The target is a peptidyl-prolyl cis-trans isomerase from a Gammaproteobacteria bacterium.

Target sequence: MECSVKIKKDCIVAIHFTLSNTDGEKLDTTEGGEASNYMHGVGNLLPVVESALEGKQAGDKVQITVQPEDGFGETKPELTRMIPPSTFEGVRNLQPGMRLDAKDPDGHVQPIIIEAITKDGIIINGNHPLAGQVLKFDISVESVREATEEEIAHGHIH

Starting nanobody sequence, with each chain numbered sequentially: DVQLVESGGGLVQAGGSLRLSCAASGFPIFMVDMYWGRQAPGKGREWVSGIWLTSRYIAYASSVKGRFTISRDNAKNTLYLQMNNLKPEDTALYYCVKGPDGAKYPPSFDDPDLYWGQGTQVTVSS

Predicted starting complex, target first:
Amino acid sequence: MECSVKIKKDCIVAIHFTLSNTDGEKLDTTEGGEASNYMHGVGNLLPVVESALEGKQAGDKVQITVQPEDGFGETKPELTRMIPPSTFEGVRNLQPGMRLDAKDPDGHVQPIIIEAITKDGIIINGNHPLAGQVLKFDISVESVREATEEEIAHGHIH
Amino acid sequence: DVQLVESGGGLVQAGGSLRLSCAASGFPIFMVDMYWGRQAPGKGREWVSGIWLTSRYIAYASSVKGRFTISRDNAKNTLYLQMNNLKPEDTALYYCVKGPDGAKYPPSFDDPDLYWGQGTQVTVSS
């Protein structure tokens, strides 16, 4: 049995994870694929996730619930608006989920997502898709190693 | 150091296909929003596609929806854009774009916290 390296600053860590919301809806996962690599202690992950992984080793599992203030923030209601259909006149086959540019109230062009198309207008959403969500991370540590001097110097994994 | 290296551009006939790649370093792409942008000759920049931190949230500009597919390989730290049924109006310099760390709102083109790659030229002949 090999002595396991424990996660600390400047370790290269391979993880499997599943990200879900509080309703149990799976939002992303490494299941069925390769583990994802990151360098620990250098801001590669959300701070609360990184903290939960500190001191863990290969084979360990971690479950973390992340509140919006530690994740992608709260929704801002003013970023969800109903606008006239004429705003996107000329856009063929407008559908929910499309990403388009729209002017905000201050005249700045902002990327938005079409949330819904209704008889009264088009509902657009300028919030991050994960804004306002409580997120659950289920993480398995697959491997841990110390980064090389070159990896540390360049900030990337070889 | 953040680095984005685009490749896969070139000259292609209308109706053809190209696959763009963007090799990222200095950050893991599974923790940030990533985008493709483009700039046609004599025109401003436009967003082409975005893939949010989770691959579940993907968006396309209406002009490319159904023809282009954004994807990423988190293990290889690489973003892709598969472009099918190319048209002359798709001719542009295509950029890989890293979104701001911890972004809570989609950025505008002028957001100083965006990191733009050097771009790869796609030219579609009729």
């Amino acid at each position: 049995m090999e002595c396991s390296v424990k996660i600390k600053k400047d370790c290269i860590v391979a993880i499997h994870f599943t990200l879900s919301n509080t309703d149990g809806e799976k939002l992303d996962t490494t299941e069925g694929g390769e583990a994802s690599n990151y360098m620990h202690g250098v801001g590669n992950l959300l701070p609360v996730v990184e903290s939960a992984l500190e001191g863990k080793q290969a084979g360990d599992k971690v479950q973390i619930t992340v509140q919006p203030e530690d994740g992608f923030g709260e929704t801002k209601p003013e970023l969800t608006r109903m606008i006239p259909p004429s705003t996107f006149e000329g856009v063929r086959n407008l559908q929910p989920g499309m990403r388009l540019d729209a002017k905000d109230p201050d005249g700045h062009v902002q990327p938005i997502i079409i949330e819904a198309i209704t008889k009264d207008g088009i509902i657009i959403n300028g919030n991050h898709p994960l804004a306002g969500q409580v997120l659950k991370f289920d993480i398995s540590v697959e491997s841990v190693r110390e980064a090389t001097e070159e990896e540390i110097a360049h900030g990337h994994i070889h | 150091d953040v680095q984005l290296v685009e490749s896969g551009g070139g000259l292609v006939q209308a109706g053809g296909s190209l696959r763009l790649s963007c090799a990222a370093s200095g950050f893991p792409i599974f923790m940030v929003d990533m985008y493709w942008g483009r700039q046609a000759p004599g025109k401003g920049r436009e967003w082409v596609s975005g893939i949010w931190l989770t691959s579940r949230y993907i968006a396309y500009a209406s002009s490319v929806k159904g023809r282009f597919t954004i994807s990423r390989d988190n293990a290889k730290n690489t973003l892709y854009l598969q472009m099918n049924n190319l048209k002359p109006e798709d001719t542009a310099l295509y950029y890989c774009v890293k979104g701001p760390d911890g972004a809570k709102y989609p950025p505008s083109f002028d957001d100083p916290d965006l990191y733009w790659g050097q771009g790869t030229q796609v030219t579609v002949s009729s």

All structures and binding effects here are computed predictions, not laboratory measurements.

What does W52H + L53I do in the binder's CDR2? The pair is predicted to diminish binding greatly. In the starting design, Trp52 rests against the target's His128 and Pro129, and Leu53 against its Phe72. The variant cannot be placed reliably, so its contacts are unknown. A smaller ring and a differently branched neighbour may fit this surface poorly, but their effects cannot be separated.

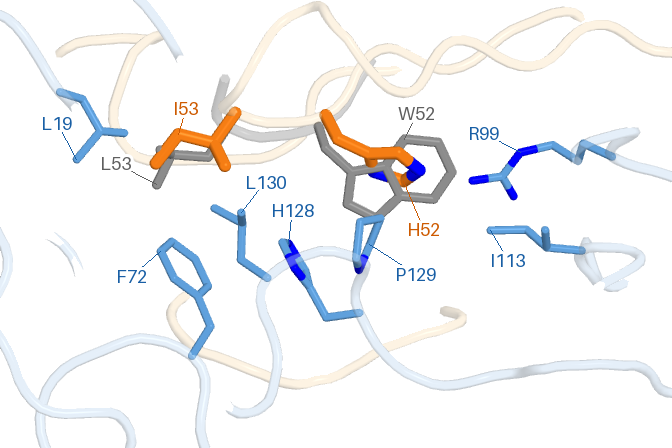
W52H + L53I near target Phe72, His128 and Pro129, with old side chains gray, new ones orange and target residues blue. Each close-up shows one of several predicted models, with close polar atoms joined by dashes; the text follows the consensus of the predictions, so the two can differ.

How does M31L fare in CDR1? Computed binding goes down. The binder's Met31 touches target Leu45, and no dependable pose emerges with leucine. Both side chains are hydrophobic, so methionine's flexible, unbranched shape may be what matters.

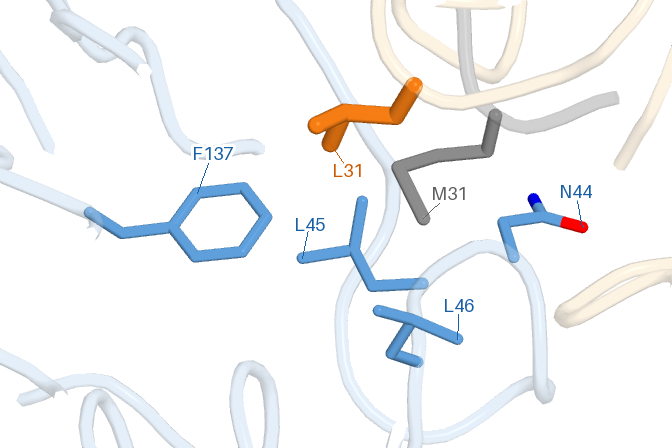
M31L beside target Leu45, Leu46 and Phe137.

What happens with W52S alone? Predicted affinity decreases sharply. Serine has no ring to lay against target His128 and Pro129, and the variant's position on the target is uncertain. This single substitution suggests that the broad face of binder Trp52 is an important support.

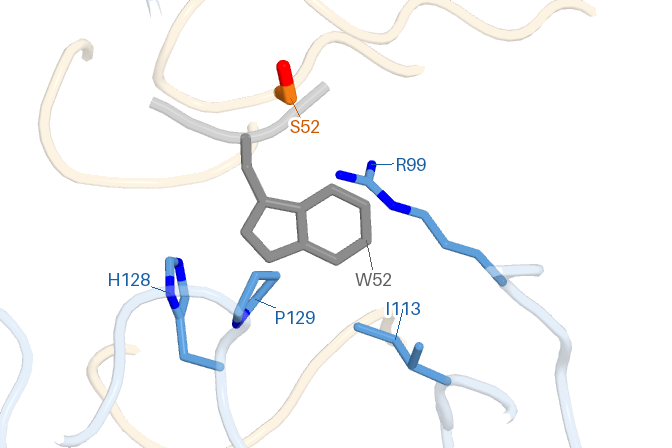
W52S near target His128 and Pro129.

What is the effect of P28N in CDR1? It is predicted to be very harmful. Binder Pro28 lies against target Asn44, while the asparagine variant has no trustworthy pose. Proline restricts the backbone, so it may hold the loop in shape as well as supplying a contact.

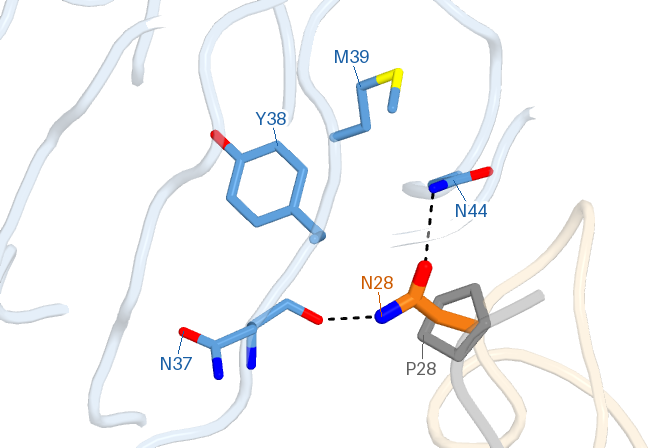
P28N beside target Tyr38 and Asn44.

What follows from D33Y + K104S, in CDR1 and CDR3? The variant is expected to be a much weaker binder. Asp33 hydrogen-bonds to target His128, and Lys104 lies along target Phe72 and Gly73. The replacements' contacts are unresolved. Tyrosine might crowd a polar site and serine might fall short, and either could account for the loss.

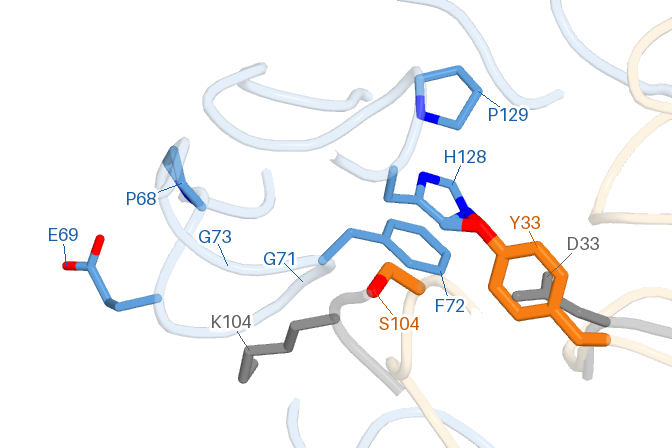
D33Y + K104S near target Phe72, Gly73 and His128.

And G26D + K104Y, in the same loops? Predicted affinity decreases, leaving the starting design as the running best. Binder Gly26 only grazes target Asn44, Gly155 and His156. Aspartate adds charge and limits backbone freedom there, while tyrosine replaces the lysine beside target Phe72. Without a reliable pose, the cause stays open.

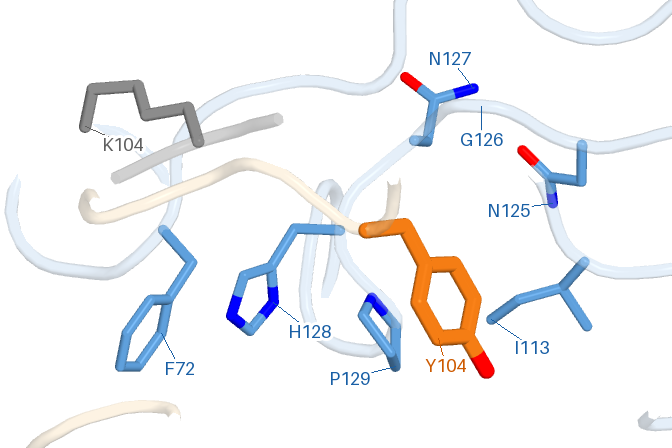
K104Y near target Phe72 and His128, with the variant laid onto the earlier design's pose.

What does D110W do in CDR3? It is predicted to boost binding greatly, and it enters the running best. Asp110 has no lasting target contact, whereas Trp110 lies against target His108 and Gln110 and hydrogen-bonds to the backbone of Val109. The large ring probably turns an idle position into an anchor. Elsewhere, binder Gly26 gains a backbone hydrogen bond with target Gly155, while binder Tyr105 loses its bond to target Lys76.

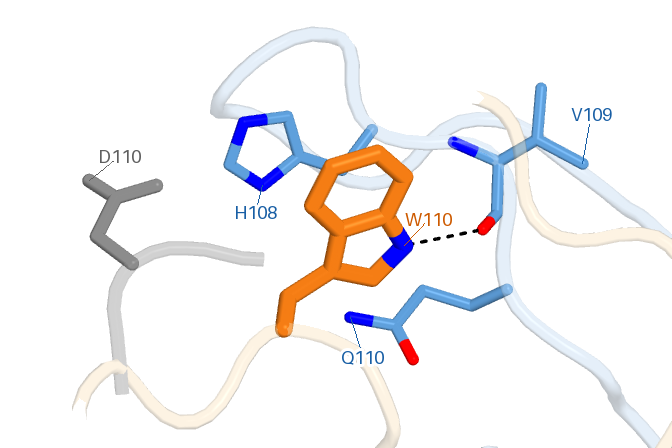
D110W beside target His108, Val109 and Gln110, with the old binder laid onto the new pose.

How does this design respond to W52G + W110D? Computed binding goes down steeply, so both tryptophans stay. The substitutions remove one ring from target Pro111, His128 and Pro129 and the other from target His108 and Gln110, leaving no credible pose. Given the earlier single substitutions at these positions, both losses probably contribute.

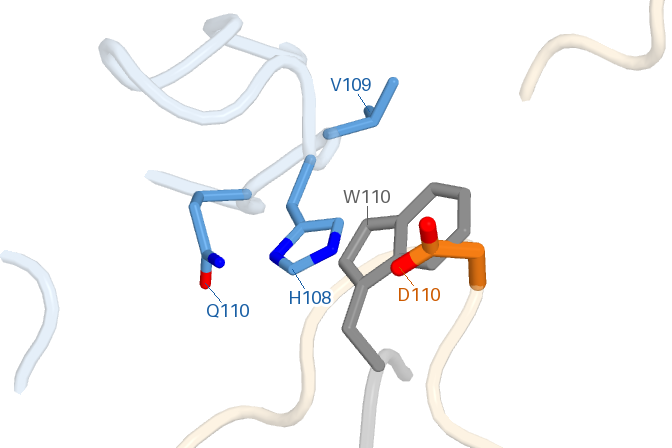
W110D beside target His108, Val109 and Gln110.

What comes of putting a charge into CDR1 with F30K? The substitution is predicted to be harmful. Phe30 sits among target Ile15, Phe17, Ser36 and Leu45. Lysine keeps the Phe17 contact but turns toward target Asp28, Thr29 and Thr30, forming a salt bridge with Asp28. That bridge apparently cannot make up for leaving much of the hydrophobic patch.

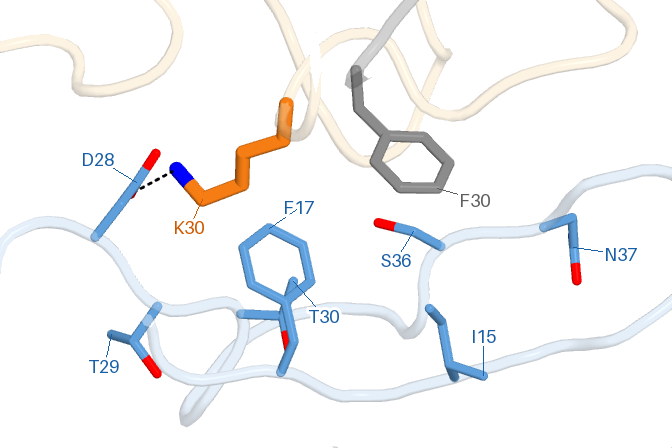
F30K among target Ile15, Phe17, Asp28 and Ser36.

How does P106Q affect CDR3? Predicted affinity increases, and the substitution is carried forward. Pro106 only brushes the target. Gln106 hydrogen-bonds to target Asn127 and to the backbones of Glu74 and His128, and also touches Ala131. Its amide seems well matched to these polar groups. New contacts elsewhere, including binder Pro107 against target Phe72, may also help.

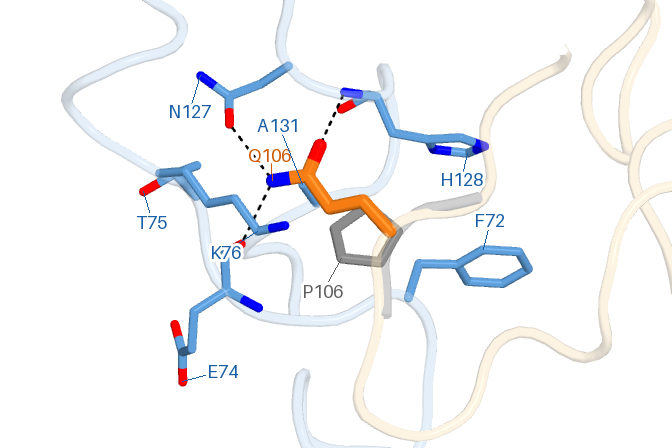
P106Q near target Glu74, Asn127, His128 and Ala131.

What about P28Q + A59L, in CDR1 and CDR2? This variant is expected to be a weaker binder and is set aside. Gln28 keeps proline's contacts with target Tyr38 and Asn44 and adds hydrogen bonds to the backbones of Asn37 and Asn44. Leu59 meets target Arg99 and Pro111, where alanine hardly reaches. These local gains do not explain the result. The cost may lie elsewhere, as binder Asp1 and Gly26 lose backbone bonds to target His154 and Gly155.

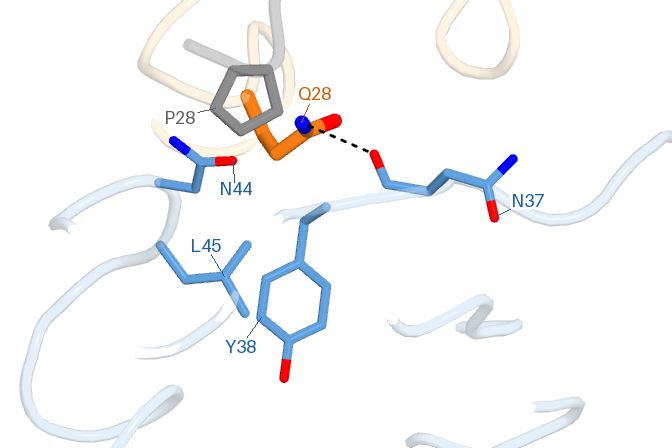
P28Q beside target Asn37, Tyr38 and Asn44.

What does G102Q bring to CDR3? It is predicted to be harmless but no real help, so the running best keeps glycine. Gly102 skims target Leu46, and glutamine finds no steady partner, which may be why so little changes.

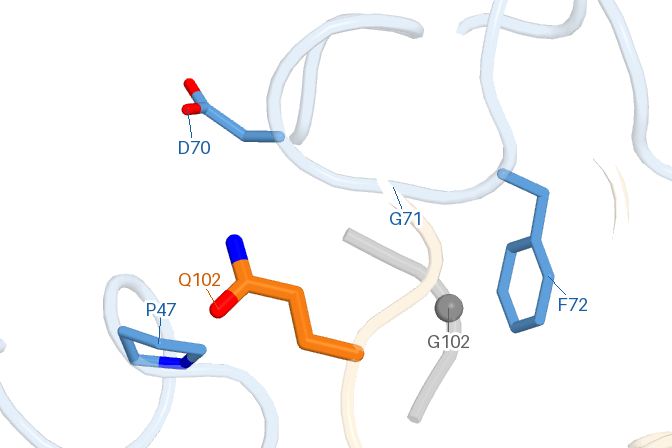
G102Q near target Pro47, Asp70 and Phe72.

What happens when R56L + D101L replaces charged residues in CDR2 and CDR3? Computed binding goes up, and both leucines join the running best. Leu56 gives up arginine's salt bridge with target Glu25, stays against Leu27 and makes a hydrogen bond from its own backbone to target Arg99. Asp101 has no stable contact, whereas Leu101 settles against target Asn44, Leu45 and Leu46. Covering those leucines is a plausible source of the gain, though neither substitution is tested alone.

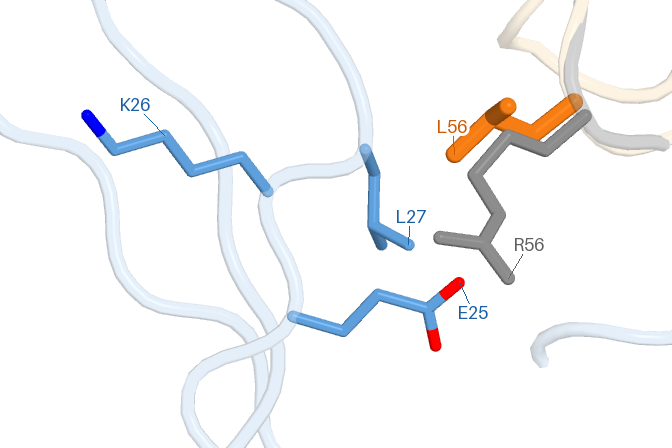
R56L beside target Glu25, Lys26 and Leu27.

How does adding a hydroxyl through F30Y turn out? It is predicted to diminish binding, so phenylalanine stays. Tyr30 still touches target Phe17 and Ser36 and gains a hydrogen bond to the backbone of Asn37, but loses Ile15 and Leu45. As with lysine, a new polar contact seems to be worth less than the hydrophobic packing given up.

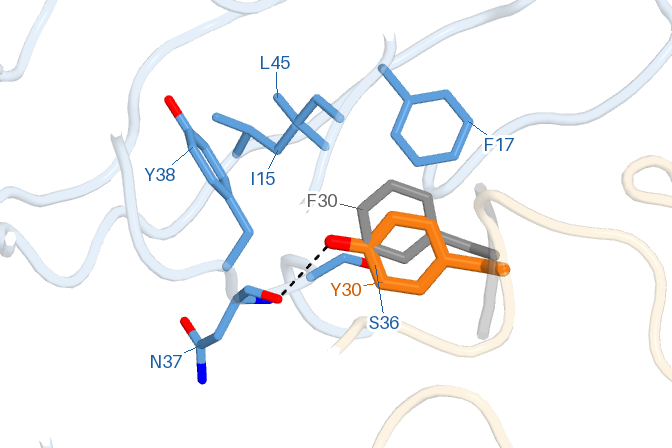
F30Y among target Ile15, Phe17, Asn37 and Leu45.

What does G102R + Q106N do in CDR3? Predicted affinity decreases, and neither substitution is kept. Arg102 reaches target Leu46 and Asp70, where glycine makes only glancing contact with the target. Asn106 retains the hydrogen bond to target Asn127 but lacks glutamine's bonds to the Glu74 and His128 backbones. The shorter amide may not span the site, although arginine could share the blame.

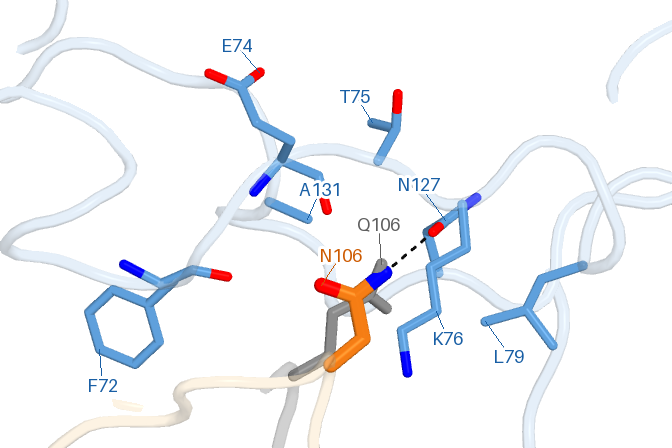
Q106N near target Glu74, Asn127 and Ala131.

The best design overall carries R56L + D101L + P106Q + D110W. It is expected to be a much stronger binder than the start, and its interface is modelled with confidence.

Final sequence: DVQLVESGGGLVQAGGSLRLSCAASGFPIFMVDMYWGRQAPGKGREWVSGIWLTSLYIAYASSVKGRFTISRDNAKNTLYLQMNNLKPEDTALYYCVKGPLGAKYQPSFWDPDLYWGQGTQVTVSS

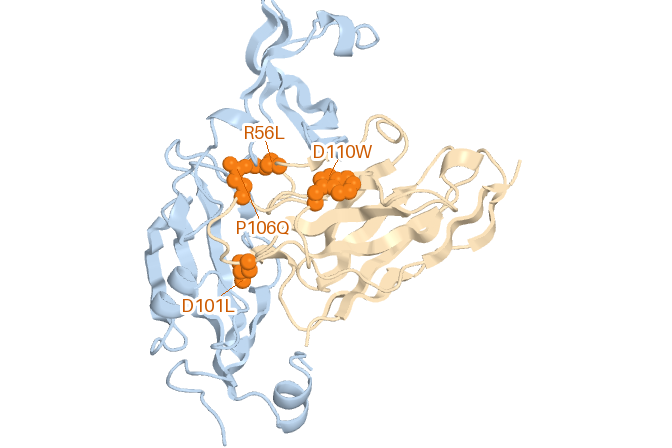
The whole final complex, with the target pale blue, the binder pale orange and side chains that differ from the start as orange spheres.

For this target, the predictions favor large rings at three binder positions: Trp110 against target His108 and Gln110, Trp52 against target Pro111, His128 and Pro129, and Phe30 in the patch of target Ile15, Phe17 and Leu45. They also favor glutamine at binder position 106, whose amide reaches target Asn127 and nearby backbone groups. In CDR1, rigid Pro28 and flexible Met31 are preferred over the alternatives tried. The support for binder Leu56, Leu101 and Asp33, which meet target Leu27, Leu45 and His128 respectively, comes only from paired substitutions.

The predictions argue against shrinking either tryptophan, adding charge or a hydroxyl at position 30, or replacing Pro28. They favor giving underused CDR3 positions a side chain that matches the nearby surface, while an extra hydrogen bond or salt bridge appears to be a poor trade when it displaces existing hydrophobic packing.